# Sequential substitutions in a designed binder of an S1 motif domain-containing protein

The target is an S1 motif domain-containing protein from Terrisporobacter.

Target sequence: MIIKYTEEDIVSMEIMNKIFCKGTIMTIGGDRIPLKLPGTYILELGYEGNKYEINDKEIFDSYEVGQFIKLKLVESLDQNRNIIKYDLLKLK

Starting binder sequence: DEEEREERQLNQFLDYMMRQPRSQARELFEELRKYFRLKMRRLRRRYSRESREFRRFRRMFNRIFRRIEEIVRKMGLEREIRPILREIRRIIQ

Co-folded model of the target and the binder:
Amino acid sequence: MIIKYTEEDIVSMEIMNKIFCKGTIMTIGGDRIPLKLPGTYILELGYEGNKYEINDKEIFDSYEVGQFIKLKLVESLDQNRNIIKYDLLKLK
Amino acid sequence: DEEEREERQLNQFLDYMMRQPRSQARELFEELRKYFRLKMRRLRRRYSRESREFRRFRRMFNRIFRRIEEIVRKMGLEREIRPILREIRRIIQ
């Protein structure tokens, strides 16, 4: 997939679902060095028929399913304007 | 074999990292930096740098570091993670 265009805009996205996965600790080797596997605070978002995702504890704690959040959406598009990848940025 | 087990477990962590959202990337790479800092300190206390054991660990860490670089490229994080990668490389040397 080759990126032909990059577009950004401030958009209002609906929170479609909230998913919490508990963090854990992985120990490595004979020295038992711990690596923290952090918990995830995922919001599934809807905007113009597309699904998006953001992992952010502050947003997760502040918003509920059915509410709307304003975010900066940065999209990379191919020559047919299909979305190859995206990034979501907090406005503050 | 101790270094083989360590390599398998490090690769398991890297597999986990690749499945995580980009927003977790810095935290996960910071965990890797902490691992290398602590592990290299312990290896240097236990072995001389010329020992067979130390060299085996260092070769394994170089394999892991090349995979870390590949992950950073695939995730598009080169700019954000560059300082952490430079430190990890320095630690492994």
């Amino acid at each position: 997939m080759i990126i032909k265009y990059t577009e950004e805009d401030i958009v209002s996205m609906e929170i479609m679902n909230k998913i919490f996965c508990k963090g854990t600790i992985m120990t490595i080797g004979g020295d038992r060095i711990p690596l923290k596997l952090p918990g995830t605070y995922i919001l599934e978002l809807g905007y113009e028929g597309n699904k998006y995702e953001i992992n952010d504890k502050e947003i997760f704690d502040s918003y509920e399913v059915g509410q709307f959040i304003k975010l900066k959406l940065v999209e990379s598009l191919d020559q047919n304007r299909n979305i190859i990848k995206y990034d979501l940025l907090k406005l503050k | 074999d101790e270094e083989e087990r360590e390599e398998r477990q490090l690769n398991q962590f890297l597999d986990y990292m690749m499945r995580q959202p980009r927003s977790q990337a810095r935290e996960l790479f910071e965990e890797l930096r902490k691992y290398f800092r602590l592990k290299m300190r312990r290896l240097r206390r236990r072995y001389s740098r010329e020992s067979r054991e130390f060299r085996r660990f260092r070769r394994m860490f170089n394999r892991i570091f090349r995979r870390i670089e590949e992950i950073v490229r695939k995730m598009g994080l080169e700019r954000e993670i560059r300082p952490i990668l430079r430190e990890i490389r320095r630690i492994i040397q």

All structures and binding outcomes described here are computed from models, not measured, so every effect on binding is a prediction.

## 1. E2K/R5E

Due to E2K/R5E, the interaction is predicted to be essentially undisturbed. In the starting design, which serves as the first reference, binder Glu2 lightly touches target Gly30, and binder Arg5 brushes target Gly29 and Gly30. Neither Lys2 nor Glu5 keeps a lasting contact, while binder Gln12 gains packing on target Met26 and Gln24 on target Pro38. These glycines have no charged side chains, which may be why swapping the charges matters little. The reference stays unchanged.

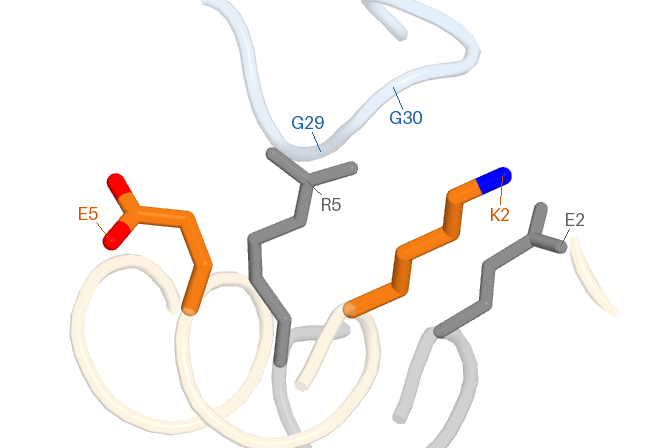
Close-up of E2K and R5E near target Gly29 and Gly30, with old side chains in gray, new ones in orange and target residues in blue. The close-ups each come from a single predicted structure, whose polar contacts are dashed; only those that persist from model to model count as bonds in the text.

## 2. K39A/R42I

For the K39A/R42I variant, the predicted strength of binding shrinks by a large margin. In the reference, helix 2 of the binder places two positive side chains at target Asp31: Lys39 forms a salt bridge with it and packs on Ile33, while Arg42 hydrogen-bonds to its backbone and packs against it. The mutant has no reliable modelled placement on the target. Ala39 and Ile42 are both uncharged, so the loss of attraction to Asp31 probably contributes, though the two substitutions are not separated. Neither is kept.

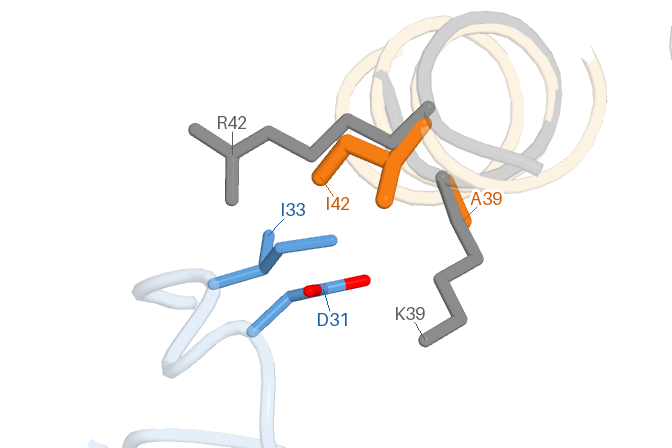
Close-up of K39A and R42I, laid onto the earlier design's pose, near target Asp31 and Ile33.

## 3. Y16E/Q20W

Variant Y16E/Q20W behaves, by prediction, as an improved binder, and it becomes the new reference. Binder Tyr16 packs on target Leu37 and hydrogen-bonds to the backbone of Pro38; Glu16 keeps only the Leu37 contact. Gln20 merely grazes target Thr40, whereas Trp20 packs on Cys21, Leu37 and Pro38 and hydrogen-bonds to the Pro38 backbone. Nearby, binder Pro21 exchanges Asn55 for Cys21 and Ile42, Ser23 gains a hydrogen bond to Glu53, and Gln24 loses one to the Gly39 backbone. The broad aromatic surface of Trp20 plausibly helps, but the pair was tested together.

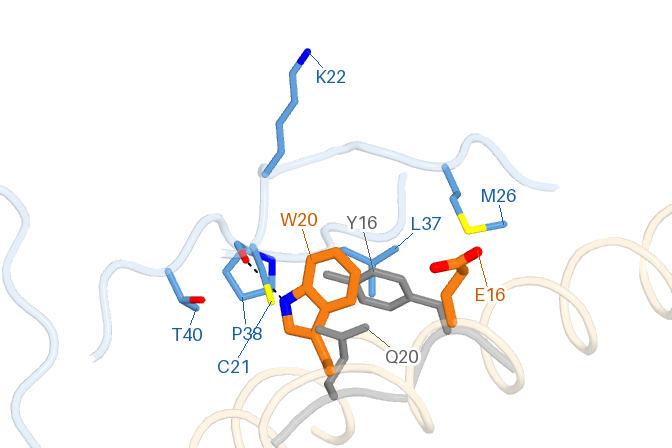
Close-up of Y16E and Q20W, with the old binder laid onto the new pose, near target Cys21, Leu37, Pro38 and Thr40.

## 4. Q9E/P21Y

Carrying Q9E/P21Y, the binder is predicted to bind far worse than the reference. Binder Glu9 retains what Gln9 had: packing on target Ile28 and a hydrogen bond to the Gly29 backbone. At position 21, proline packs on target Cys21 and Ile42, while tyrosine moves to Ile54 and Asn55. Binder Trp20 gains packing on Gly39 and Thr40 but loses its hydrogen bond to the Pro38 backbone, and Ser23 loses the one to Glu53. These losses may contribute, but the contacts do not show which substitution is responsible. The reference stands.

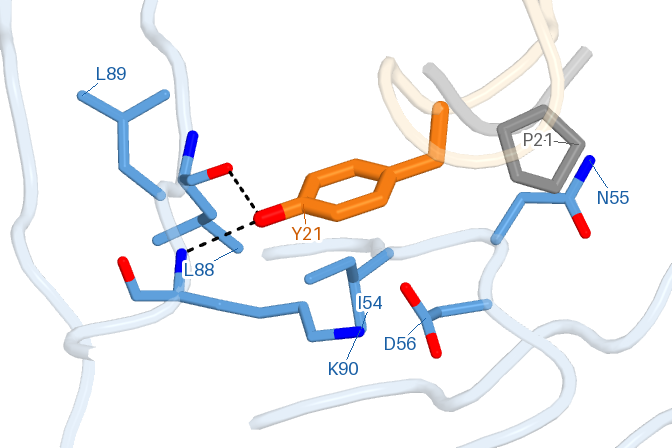
Close-up of P21Y, with the old binder laid onto the new pose, near target Ile54, Asn55 and Asp56.

## 5. L10W/P21Y

Due to L10W/P21Y, the interaction is predicted to be reinforced, and both substitutions enter the reference. Binder Trp10 packs on target Ile28, as Leu10 did. Tyr21 now packs on target Leu37, Pro38 and Thr40 instead of the Cys21 and Ile42 contacted by proline. The whole pose shifts: binder Arg19 gains a salt bridge with target Asp87 and Phe13 reaches Ile28, while Gln9 loses Ile28, Glu16 loses Leu37 and Trp20 leaves Cys21. The new charge pairing at Asp87 is a likely contributor. P21Y also occurs in the preceding mutant, so its effect appears to depend on its surroundings.

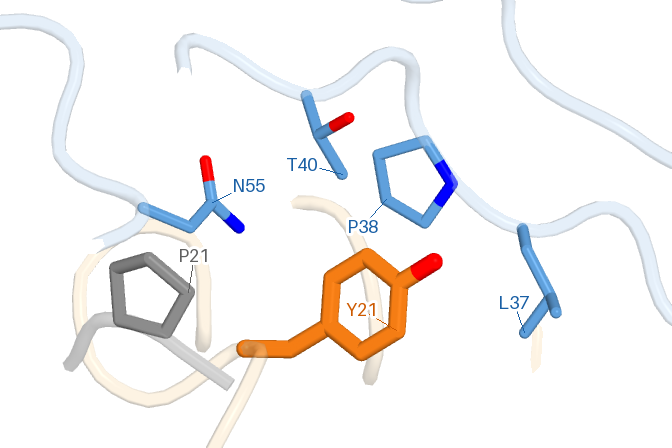
Close-up of P21Y, with the old binder laid onto the new pose, near target Leu37, Pro38, Thr40 and Asn55.

## 6. W20A/Y21L

For the W20A/Y21L variant, the predicted strength of binding shrinks greatly. In the shifted reference, binder Trp20 packs on target Ile42, Glu53, Ile54 and Asn55, and its backbone hydrogen-bonds to Asn55. Ala20 packs only on Pro38. Tyr21 packs on target Leu37, Pro38 and Thr40, whereas Leu21 finds no steady contact. Binder Arg19 also loses its salt bridge with Asp87, despite small gains by Gln9, Trp10 and Ser23. Removing two large aromatic side chains probably strips away much of the packing here. The reference is retained.

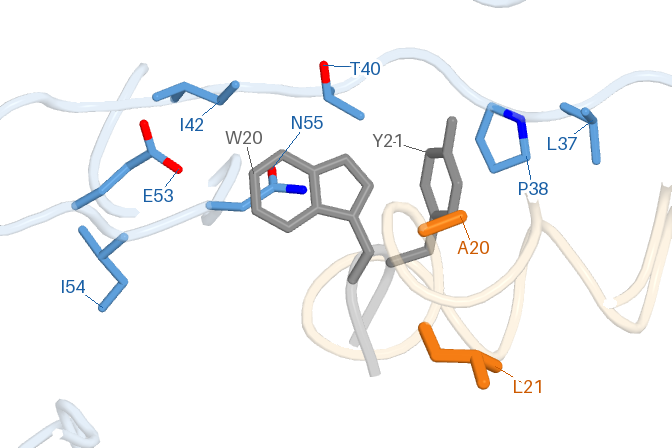
Close-up of W20A and Y21L near target Leu37, Pro38, Ile42, Ile54 and Asn55.

## 7. E27W/K39E

Variant E27W/K39E behaves, by prediction, as a severely compromised binder. In the reference, binder Glu27 packs on target Pro38, and Lys39 packs on Asp31 and Ile33 while holding a salt bridge with Asp31. The mutant yields no dependable modelled complex, so no replacement contacts can be described. Glu39 would put a negative charge where the reference meets negatively charged Asp31, a likely source of repulsion. The share due to E27W remains unknown, and neither substitution is adopted.

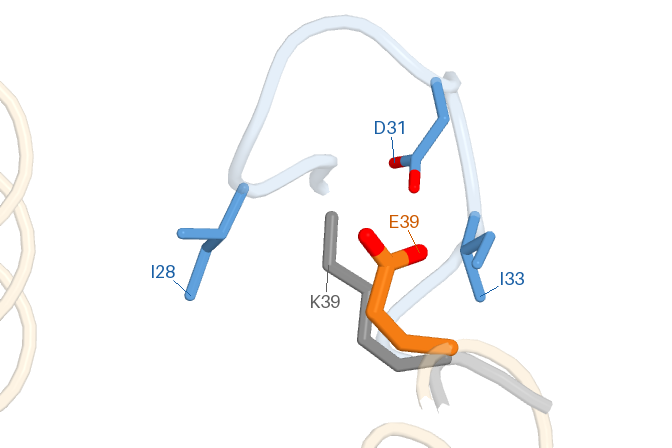
Close-up of K39E, laid onto the earlier design's pose, near target Ile28, Asp31 and Ile33.

## 8. W10E/R22M

Carrying W10E/R22M, the binder is predicted to bind far worse than the reference. Binder Trp10 packs on target Ile28. Arg22, in the loop between the helices, forms a salt bridge with target Asp87, hydrogen-bonds to the Leu88 backbone and packs on Leu89. The model does not settle on a credible placement for the mutant. Glu10 is a poorer match for greasy Ile28, and Met22 cannot pair with the charge on Asp87; either change could plausibly hurt. The reference is unchanged.

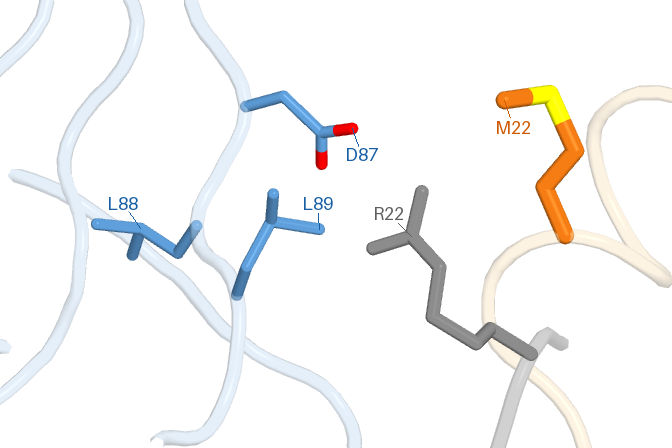
Close-up of R22M, laid onto the earlier design's pose, near target Asp87, Leu88 and Leu89.

## 9. L28P/L38M

Due to L28P/L38M, the interaction is predicted to be badly undermined. Both residues lie on binder helix 2, where Leu28 packs on target Pro38 and Leu38 packs on target Ile33. No trustworthy arrangement emerges for the mutant. Proline generally disrupts helices, so L28P may disturb the scaffold as well as the local contact, whereas L38M exchanges one hydrophobic side chain for another. The pair is discarded without a separate test of either.

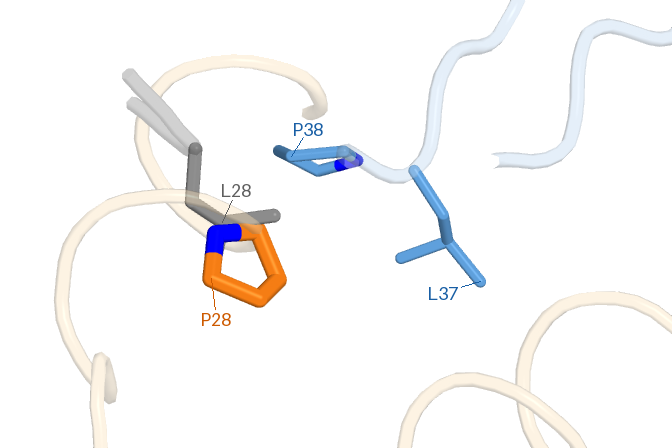
Close-up of L28P near target Leu37 and Pro38.

## 10. E6R/E27L

For the E6R/E27L variant, the predicted strength of binding shrinks by a large margin. Binder Glu6 packs on target Ile28 and Gly29 from helix 1, and Glu27 packs on target Pro38 from helix 2. The modelled position of the mutant is too uncertain to assign new contacts. The known contacts involve no charged target partner for either glutamate, so they do not explain the size of the loss. Both original residues remain in the reference.

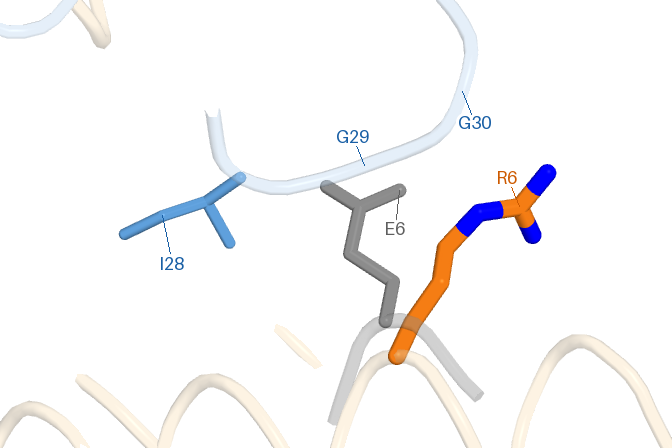
Close-up of E6R, laid onto the earlier design's pose, near target Ile28, Gly29 and Gly30.

## 11. R22H/E27D

Variant R22H/E27D behaves, by prediction, as a severely compromised binder. Asp27 of the binder still packs on target Pro38, as Glu27 does. His22, however, has no steady target contact, replacing an arginine that pairs with Asp87, hydrogen-bonds to the Leu88 backbone and packs on Leu89. Binder Arg19 also loses packing on Asp87, while Arg42 gains packing on Asp31. The shorter, less strongly charged histidine is the likelier weakness, though E27D is not cleared. The reference stays in place.

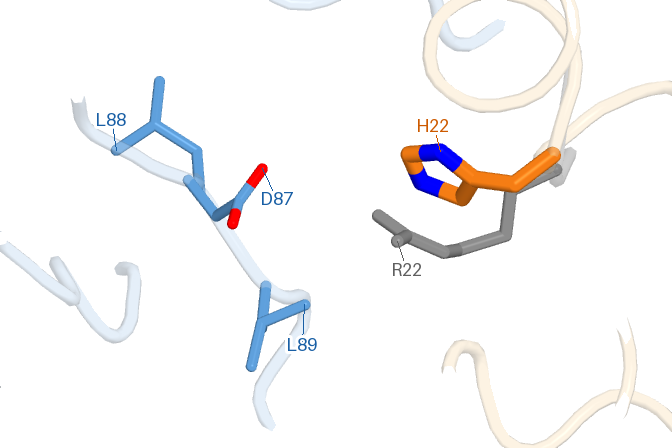
Close-up of R22H near target Asp87, Leu88 and Leu89.

## 12. F13V/L38V

Carrying F13V/L38V, the binder is predicted to bind better than the reference, which it replaces. Binder Phe13 packs on target Met26, Ile28, Leu35 and Leu37; the smaller Val13 keeps only Met26. Val38 packs on target Ile33 just as Leu38 did. Elsewhere, binder Met17 gains packing on Leu37, and Tyr21 gains a hydrogen bond to the Pro38 backbone. A slimmer residue 13 may let its neighbors settle more favorably, but the contacts do not prove this or separate the two substitutions.

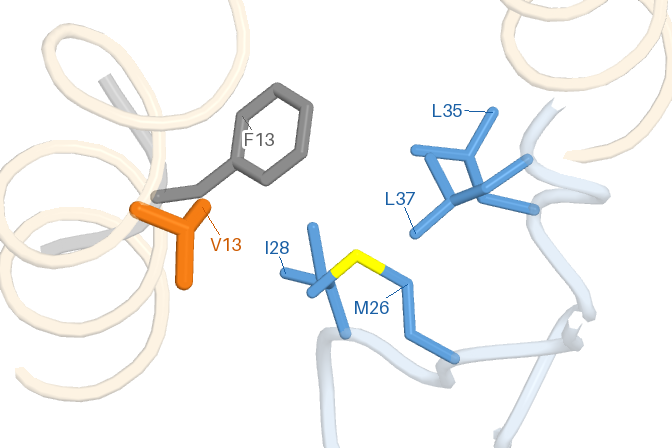
Close-up of F13V near target Met26, Ile28, Leu35 and Leu37.

## 13. S23Q/Y35F

Due to S23Q/Y35F, the interaction is predicted to be strongly undermined. In the new reference, binder Ser23 packs on target Asp56, while Tyr35 hydrogen-bonds to the Ile28 backbone and packs on Ile33 and Leu35. The mutant lacks a convincing modelled pose. Phe35 preserves the aromatic ring but not the hydroxyl group, so losing the hydrogen bond is a plausible cause. The bulkier Gln23 may also matter, and both substitutions are dropped.

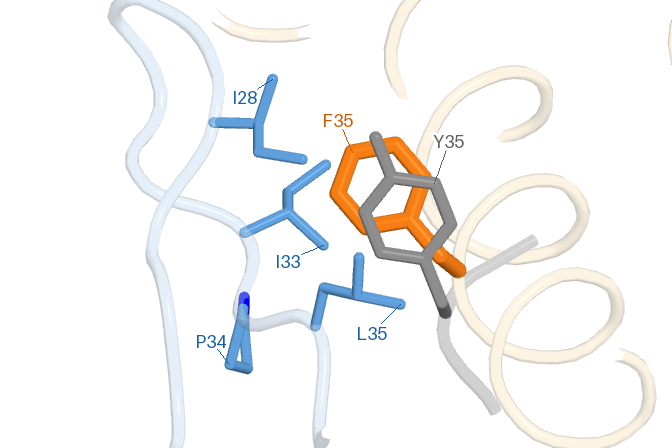
Close-up of Y35F near target Ile28, Ile33, Pro34 and Leu35.

## 14. E6R/Y35Q

For the E6R/Y35Q variant, the predicted strength of binding shrinks greatly. Binder Glu6 packs on target Gly29, and Tyr35 combines a hydrogen bond to the Ile28 backbone with packing on Ile33 and Leu35. The model offers no firm location for the altered binder. Gln35 is polar but lacks an aromatic ring, so it probably packs less well against these hydrophobic residues. The contribution of E6R cannot be isolated, and the reference carries on as before.

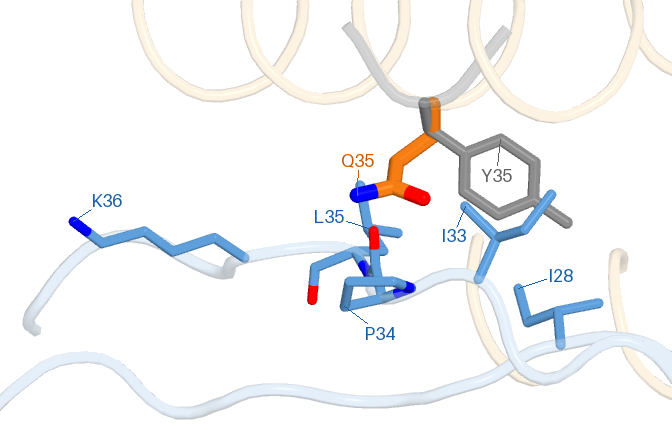
Close-up of Y35Q, laid onto the earlier design's pose, near target Ile28, Ile33 and Leu35.

## 15. E6S/Q9S

Variant E6S/Q9S behaves, by prediction, as a severely compromised binder. Both positions serve the target's Gly29 region: binder Glu6 packs on Gly29, and Gln9 hydrogen-bonds to its backbone. The mutant's placement cannot be modelled with assurance. Serine is shorter than either original residue, so lost reach is a reasonable explanation, although the two positions change together. Glu6 and Gln9 are retained.

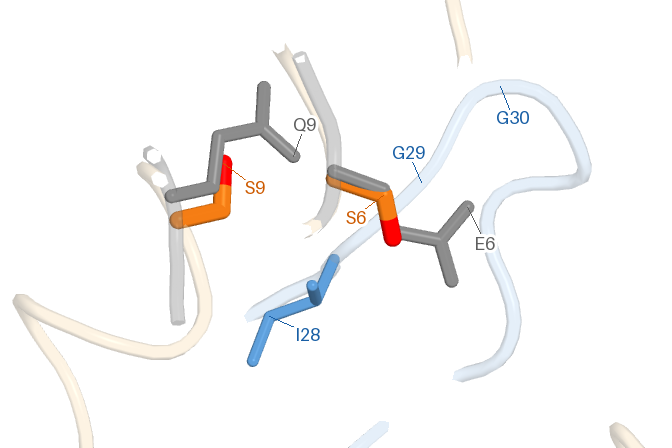
Close-up of E6S and Q9S, laid onto the earlier design's pose, near target Ile28, Gly29 and Gly30.

## 16. R22Q/L32F

Carrying R22Q/L32F, the binder is predicted to bind far worse than the reference. Binder Arg22 forms a salt bridge with target Asp87; Gln22 only skims Asn55. Phe32 still packs on target Leu35, as Leu32 does. Binder Arg19 loses both its packing and its salt bridge at Asp87, and Met17 leaves Leu37, while Glu6, Gln9 and Tyr35 gain packing on Ile28. Losing positive charge beside Asp87 is the clearest likely cause, but L32F may contribute. The reference is kept.

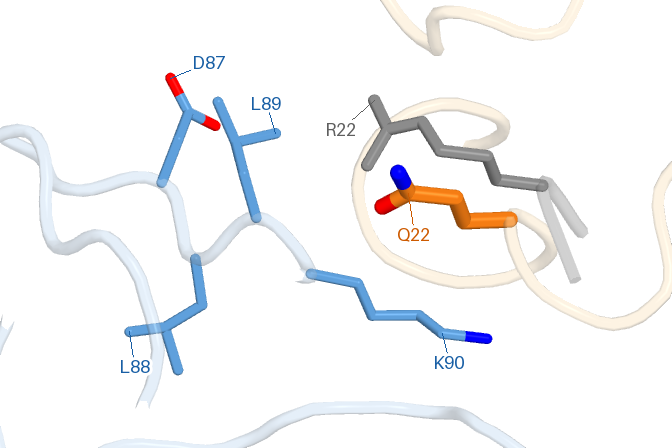
Close-up of R22Q near target Asp87, Leu88 and Leu89.

## 17. Y35R/R42V

Due to Y35R/R42V, the interaction is predicted to be heavily undermined. Binder Tyr35 hydrogen-bonds to the target's Ile28 backbone and packs on Ile33 and Leu35. Binder Arg42 hydrogen-bonds to the Asp31 backbone and packs on Ile33. The mutant gives no secure modelled complex. Val42 has no polar side-chain group to replace the arginine's hydrogen bond, and Arg35 gives up an aromatic ring; both losses may matter. Neither substitution is carried forward.

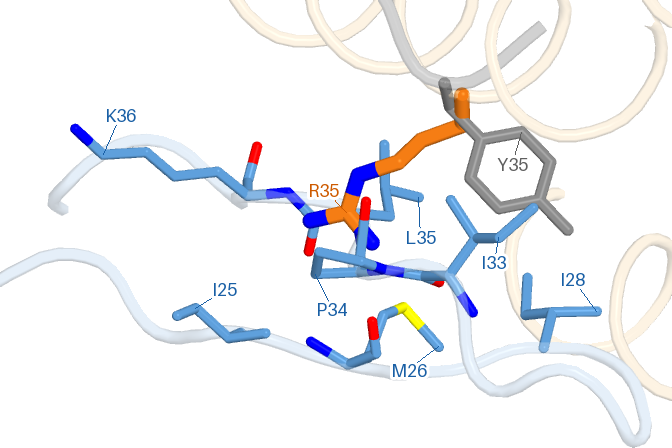
Close-up of Y35R, laid onto the earlier design's pose, near target Ile28, Ile33, Pro34 and Leu35.

## The best design

The best design is the F13V/L38V mutant, which also carries Y16E, Q20W, L10W and P21Y. It is predicted to bind far better than the starting design.

Best binder sequence: DEEEREERQWNQVLDEMMRWYRSQARELFEELRKYFRVKMRRLRRRYSRESREFRRFRRMFNRIFRRIEEIVRKMGLEREIRPILREIRRIIQ

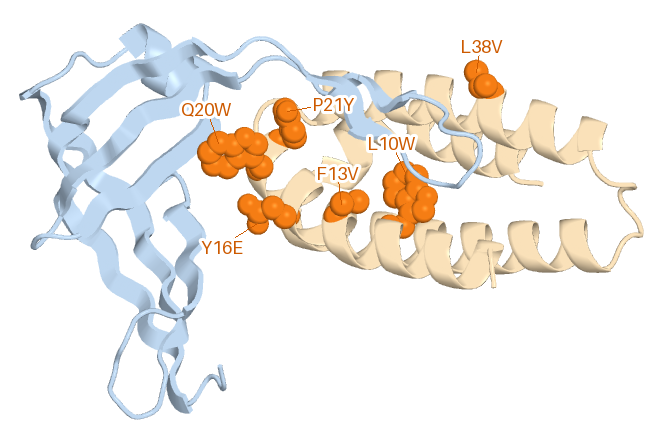
The whole complex, with the target in pale blue, the binder in pale orange and side chains that differ from the start shown as orange spheres.

## What this target wants from a binder

The predictions favor aromatic side chains at binder positions 20 and 21, covering the target's Leu37–Ile42 and Glu53–Asn55 regions. Tyr21 depends on context, however: it appears in both a weakened and an improved mutant. Trp10 suits Ile28, and valine is accepted at positions 13 and 38, at least as a pair.

Positive charge is favored near two target aspartates: Lys39 and Arg42 at Asp31, and Arg19 and Arg22 at Asp87. Every tested replacement of Lys39, Arg22 or Arg42 accompanies a large predicted loss. Tyr35 is best left intact, since phenylalanine, glutamine and arginine all appear in much weaker mutants; its ring and its hydrogen bond both seem useful.

Glu6, Gln9 and Glu27 also merit caution, though their replacements were always paired with other changes and their individual importance is unresolved. What to avoid is removing charge or placing negative charge beside Asp31 or Asp87, trimming the aromatics at 20 and 21 together, and putting proline within helix 2. The edge near Gly30, by contrast, appears tolerant of the charge swap at positions 2 and 5.